The starting design is a 79-residue helical minibinder that lays its second helix along the helices of its target, the FlgN protein. Every structure and binding effect described here is inferred by computation, not observed in an experiment.

Target: MSPIHTLISKINNSSNKILEELDNEEPSFSVIENELNLKGIYVQKLTEYENQYPASSFEKNELDELNHKFDLFTRLNENIQKKAKQLLHLQQEKLAMATKHREAEDQYNISKNPNISYF

Starting design: MSLLSLIFSSPSPRFARILFLLYLFSNAKAYLRVLIKRRRKMEAGEGKGTAEEVEEEVERELEEELEEAEEEVAEVMAA

Predicted complex (target, then binder):
Amino acid sequence: MSPIHTLISKINNSSNKILEELDNEEPSFSVIENELNLKGIYVQKLTEYENQYPASSFEKNELDELNHKFDLFTRLNENIQKKAKQLLHLQQEKLAMATKHREAEDQYNISKNPNISYF
Amino acid sequence: MSLLSLIFSSPSPRFARILFLLYLFSNAKAYLRVLIKRRRKMEAGEGKGTAEEVEEEVERELEEELEEAEEEVAEVMAA
């Protein structure tokens, strides 16, 4: 019980640090990478723990606490993915705007606009 | 009833729950790894090319990371 409880808490702490860093004006991606690597180690241990004790029984109150931490894990990971998608999209939009301005002067690649309109 | 609710209502909910957590982690990891790679290219002065070329590179890198994420989950499910 204690080891899995500790693993989930450490995972959630790393997830919070990643989210906090992603919300900074200038995120430190070395910090994000370090926390992601640490989180991956704990997630791997979590899957190994389950493989060792697939039928392990928990008391009802212990399971309720674990489920709360699992729910938090879920929410934090969904938020991380959502934020990472937003940052990737924002960077691509900024580059597309800068490139269109330069390519208006150099017409060579101007035809690669959004693909959905080809129908 | 969502697919998540069905998975976690089973008598073996902890294993299904762990697989779902791995799935979420692996997908979030894919997006973060692409974001990190792109930031490193910008810092090294190697992130150049047209916006369309960079967008295609990012999409290809993301597809590769998501395929790896699916394989990670599939390996654990098969065990």

Along helix 2, the binder's Ile18, Leu21, Phe25, Leu32 and Leu35 meet a largely nonpolar surface. Flanking them, Arg14, Arg17 and Arg40 form salt bridges with the target's Glu50, Asp71 and Glu33, respectively. From helix 3, the binder's Ala51 and Val54 reach target Leu95.

## Round 1: Positions 14, 34, 36 and 55

Variant R14Q/V34A/I36L/E55D shows a large predicted loss in affinity relative to the starting design. No reliable bound structure emerges, so only the old contacts offer clues. Glutamine cannot keep the salt bridge to target Glu50, and alanine offers target Leu88 less surface than valine. Either could contribute.

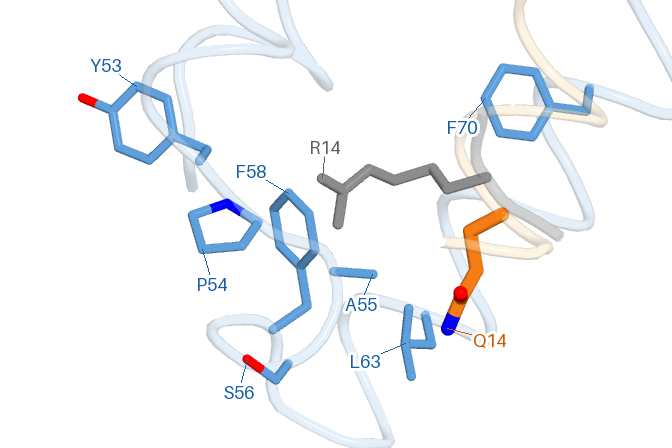
R14Q near target Tyr53, Ala55 and Phe58, with the old side chain gray, the new one orange and target residues blue. In every panel, a dashed line is a polar contact in that particular model; the text counts only contacts that most of the models share.

## Round 2: Positions 15, 29 and 32

In silico, F15R/K29W/L32F should sharply lower affinity, and the binder's placement becomes uncertain. Its Leu32 normally nestles among target Ile18, Leu22, Leu36 and Ile80, with its Lys29 also against that Leu36. Two bulky rings may overcrowd this region.

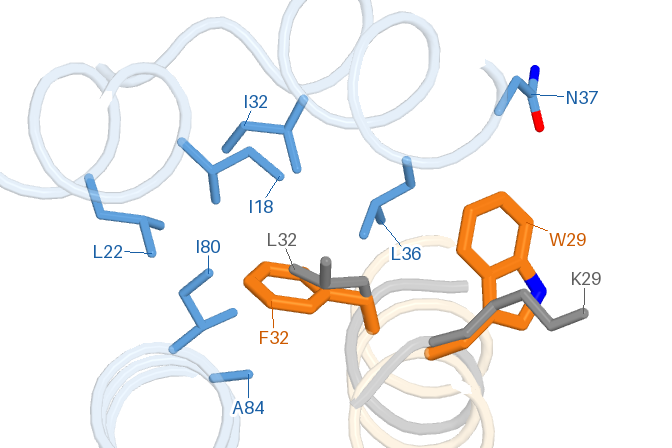
L32F and K29W among target Ile18, Leu22, Leu36 and Ile80.

## Round 3: Positions 15, 25 and 52

With F15E/F25A/E52K, the binder is expected to hold the target far less firmly. No dependable complex is available, but alanine removes the ring that spans target Leu36, Lys39, Gly40, Val43 and Phe73. The binder's new Glu15 may also repel target Glu50.

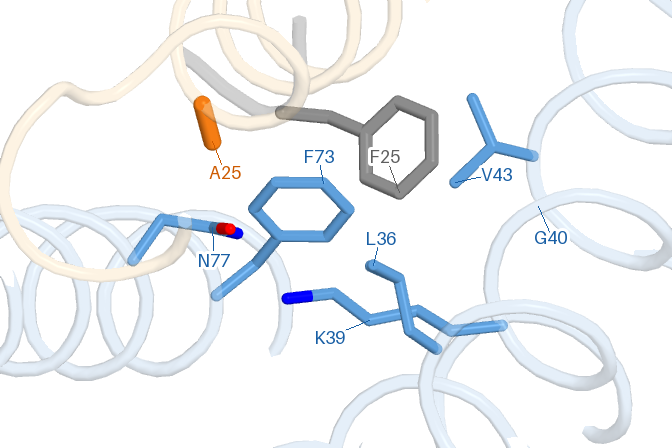
F25A, laid onto the earlier design's pose, beside target Leu36, Lys39, Val43 and Phe73.

## Round 4: Positions 24 and 29

Adding L24S/K29H should make binding weaker. Binder position 24 trades packing against target Thr74 for a hydrogen bond to Asn77, while the histidine keeps lysine's contact with target Leu36. Binder Leu32 also exchanges target Ile80 for Ile32. The new hydrogen bond may not repay the lost nonpolar contact.

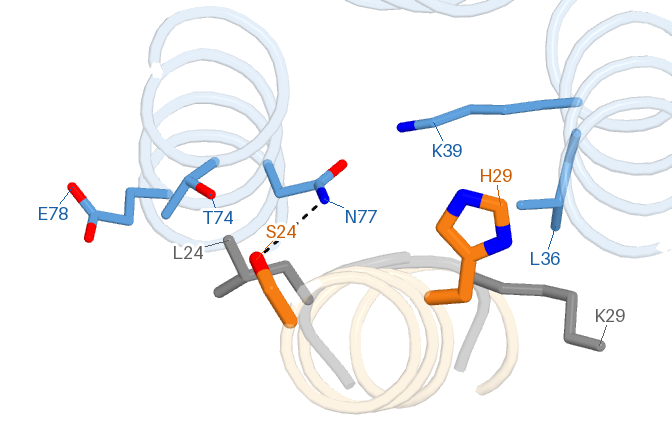
L24S and K29H with target Leu36, Thr74 and Asn77.

## Round 5: Positions 15, 29, 35 and 51

As a result of F15H/K29Y/L35E/A51S, much predicted affinity is lost, and no convincing binding mode remains. Binder Leu35 ordinarily sits among target Phe29, Ala84, Leu87 and Leu88. Burying a carboxylate there would be costly, making L35E the likeliest cause, though it is not tested alone.

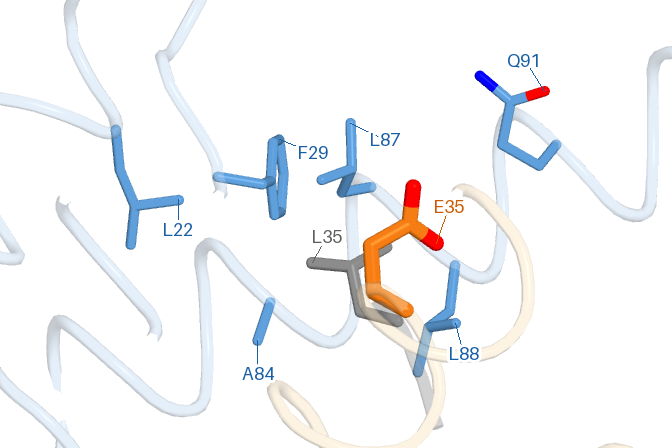
L35E facing target Phe29, Ala84, Leu87 and Leu88.

## Round 6: Positions 12, 38 and 39

Variant S12D/R38Q/R39Q shows a computed gain in affinity and replaces the starting design as the running best. Binder Gln39 stays against target Phe29 and adds a hydrogen bond to Gln91. The binder's Gln38 only grazes target Leu88, and its loop residue Asp12 makes no lasting contact. The new bond or the reduced positive charge may help.

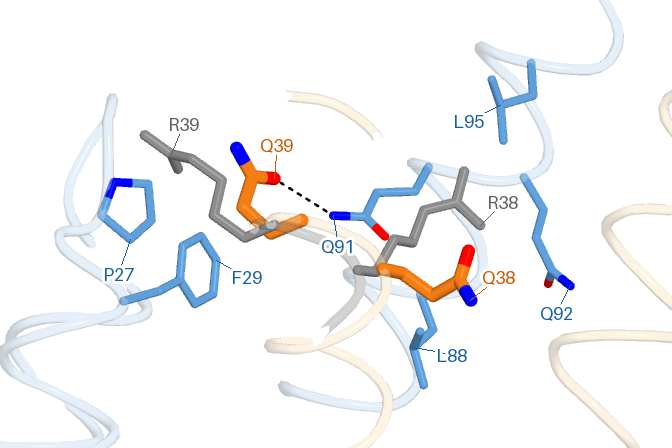
R38Q and R39Q near target Phe29, Leu88 and Gln91.

## Round 7: Positions 21 and 25

In silico, L21F/F25Y should lower affinity relative to the new running best. Binder Phe21 keeps target Phe70 and Phe73 and also reaches Ile11 and Leu46, while binder Tyr25 loses target Leu36. Enlarging both neighbors may disturb the seating of the helix despite the added contacts.

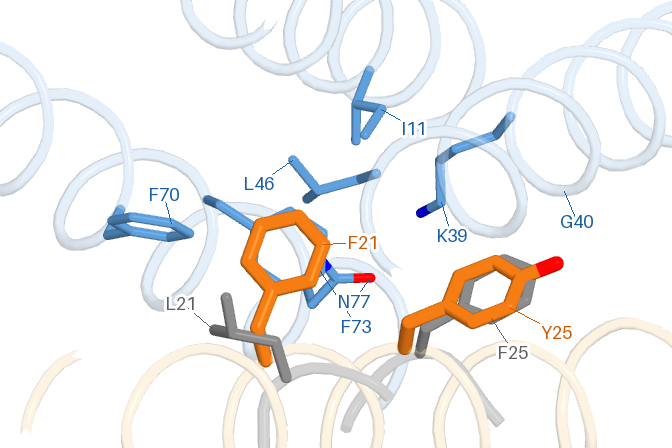
L21F and F25Y with target Ile11, Lys39, Leu46, Phe70 and Phe73.

## Round 8: Positions 21, 22 and 24

With L21Y/L22H/L24A, the modelled binder holds the target less firmly. Its Tyr21 retains target Phe70 and Phe73, and its His22 hydrogen-bonds to target Thr47, but its Ala24 gives up target Thr74. Binder Arg17 also abandons target Asn67 and Asp71 for Glu50. These losses plausibly outweigh the gains.

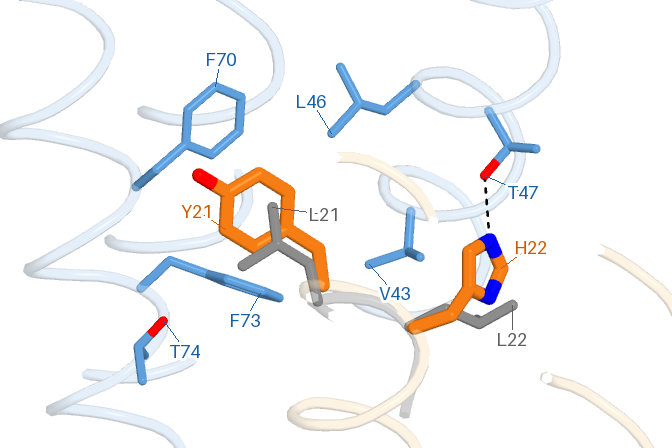
L21Y and L22H near target Thr47, Phe70 and Phe73.

## Round 9: Positions 18, 25, 29 and 33

Adding I18F/F25Y/K29H/R33Q should leave binding about the same, so the running best stands. Binder Phe18 loses isoleucine's contact with target Phe70, and binder Tyr25 exchanges target Leu36 and Gly40 for Phe73. The new histidine and glutamine both rest on target Leu36. A neutral total can conceal opposing effects.

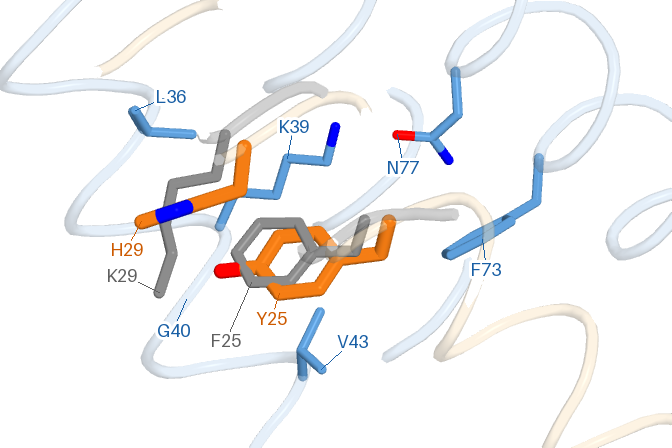
F25Y and K29H beside target Leu36, Lys39, Val43 and Phe73.

## Round 10: Positions 18 and 25

As a result of I18F/F25Y, predicted affinity is gained, and both changes join the running best. Binder Phe18 lies against target Leu46, Thr47 and Glu50, and binder Tyr25 against target Lys39, Val43 and Phe73. Broad rings may suit these mixed polar and nonpolar surfaces. The binder's Ala28 also meets target Asn77.

Comparison with round 9 suggests that K29H/R33Q cancels this benefit, for reasons the contacts do not reveal. Comparison with round 7 shows that the change accompanying F25Y matters.

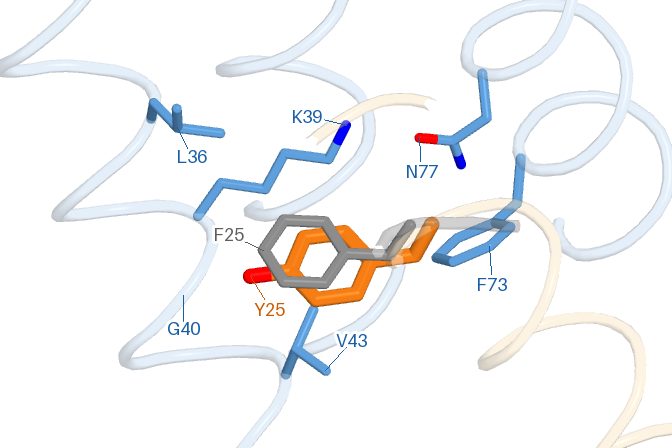
F25Y with target Lys39, Val43, Phe73 and Asn77.

## Round 11: Positions 21 and 24

Variant L21F/L24Q shows a predicted loss in affinity. Binder Phe21 touches the same target phenylalanines as leucine, while binder Gln24 stays against target Thr74 and hydrogen-bonds to it and to Glu78. The contacts do not explain the loss, although polar groups must give up water to form such bonds.

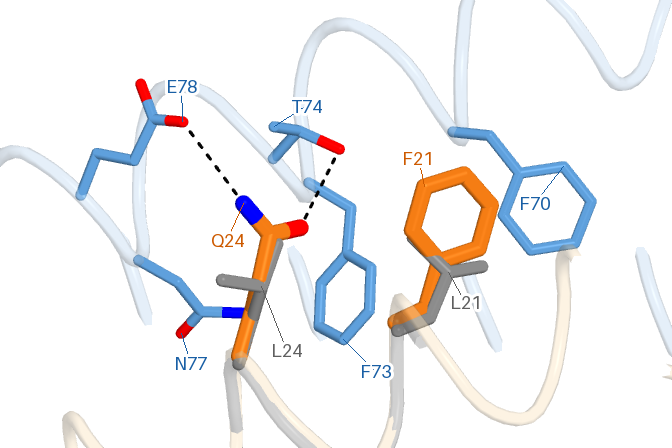
L21F and L24Q near target Phe70, Phe73, Thr74 and Glu78.

## Round 12: Positions 14, 42, 47 and 51

In silico, R14H/M42F/G47L/A51P should raise affinity, and all four changes are carried forward. Binder Pro51 keeps target Leu95 and Ala96 and extends to Thr99. The histidine preserves contact with target Ala55, whereas the phenylalanine and leucine merely brush target Gln91. Binder Ile36 gains target Ile32. Proline's larger nonpolar surface is a plausible contributor, but its share cannot be separated.

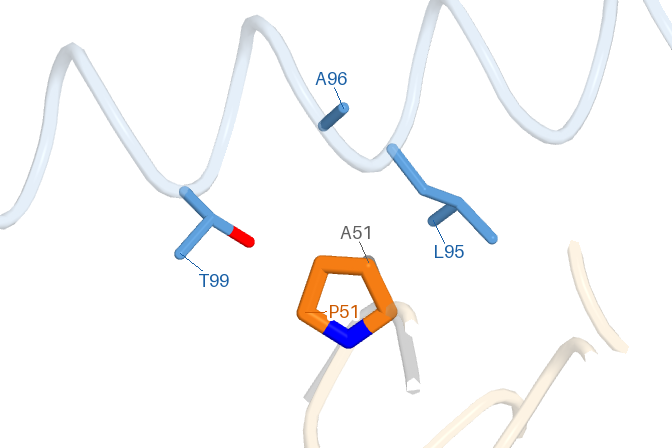
A51P beside target Leu95, Ala96 and Thr99.

## Round 13: Positions 16, 18, 31 and 51

With A16F/F18I/Y31I/P51E, the binder is predicted to hold the target much less firmly. Its Glu51 loses target Leu95 and Thr99, and its Ile18 loses target Leu46 and Thr47. Binder Ile31 retains target Gln81 and Lys85 and adds Ala84, while binder Phe16 stays off the interface. Thinner packing at two distant sites may explain the decline.

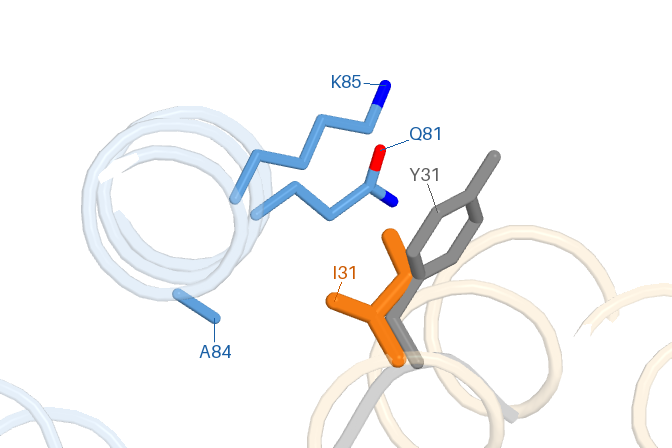
Y31I with target Gln81, Ala84 and Lys85.

## Round 14: Positions 29 and 55

Adding K29G/E55Y should weaken binding. Binder Tyr55 settles against target Gln92, but binder Gly29 has no side chain to cover target Leu36. Glycine also tends to destabilize helices, which could matter in the middle of the binding face.

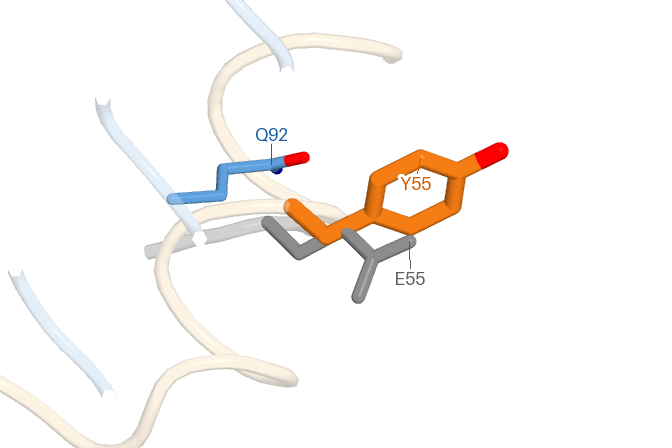
E55Y next to target Gln92.

## Round 15: Positions 21, 24 and 27

As a result of L21F/L24Q/N27I, computed affinity is essentially neither gained nor lost, and the changes are not kept. Binder Phe21 adds target Val43 and Leu46, the glutamine stays on target Thr74, and the isoleucine sits closer against target Gln81. Meanwhile, binder Arg17 loses target Asn67 and Phe70. N27I may offset the penalty seen in round 11, but the running best has also changed since then.

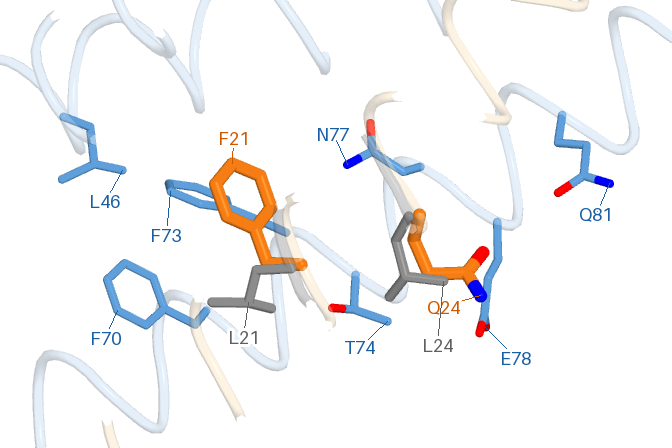
L21F and L24Q among target Leu46, Phe70, Phe73 and Thr74.

## Round 16: Positions 21, 24, 25 and 42

Variant L21K/L24A/Y25L/F42Q shows a large predicted loss in affinity, and the binder shifts on the target. Its Lys21 brings a charge beside target Phe70 and Phe73, its Ala24 loses target Thr74, and its Leu25 retains only target Phe73. Binder position 42 remains marginal. The central nonpolar packing is probably weakened in several places at once.

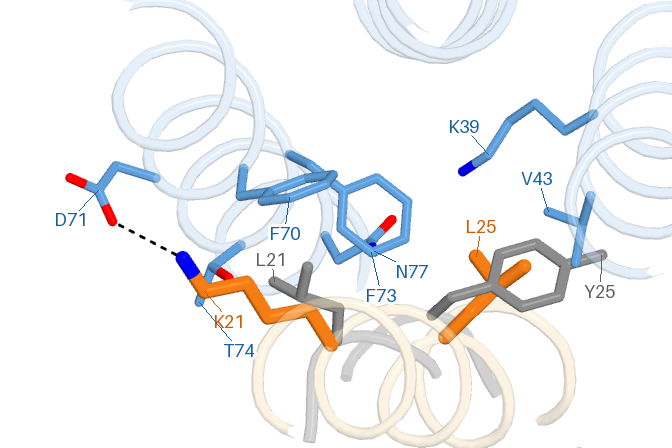
L21K and Y25L near target Lys39, Val43, Phe70 and Phe73.

## The resulting design

The overall best is the design from round 12, which carries S12D/R14H/I18F/F25Y/R38Q/R39Q/M42F/G47L/A51P and is predicted to bind far better than the starting design.

Final sequence: MSLLSLIFSSPDPHFARFLFLLYLYSNAKAYLRVLIKQQRKFEAGELKGTPEEVEEEVERELEEELEEAEEEVAEVMAA

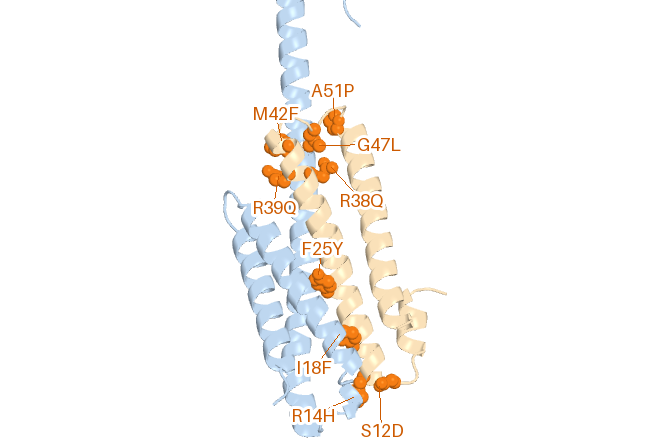
The whole final complex, with the target pale blue, the binder pale orange and side chains that differ from the start as orange spheres.

## What FlgN asks of a binder

The predictions favor a long, mostly nonpolar helical face. It has phenylalanine at binder position 18 over target Leu46 and Thr47, paired with tyrosine at 25 over target Val43 and Phe73. Leucines at 21 and 24 cover target Phe70, Phe73 and Thr74, and leucines at 32 and 35 occupy the patches around target Ile80 and Leu87. Lysine at 29 covers target Leu36, while proline at 51 and valine at 54 extend the interface to target Leu95.

Polar contacts flank this face in the favored design: binder Arg17 and Arg40 pair with target Asp71 and Glu33, and glutamines at 38 and 39 lie near target Gln91.

The predictions disfavor designs that put charge at binder positions 21, 35 or 51, shrink the side chains at 24, 25 or 29, or add bulky rings at 29 and 32. No variant with an aromatic residue at 21 improves predicted binding, and new hydrogen bonds are no guarantee of a gain. Because the changes come in groups, these preferences are firmer for the combinations than for any single residue.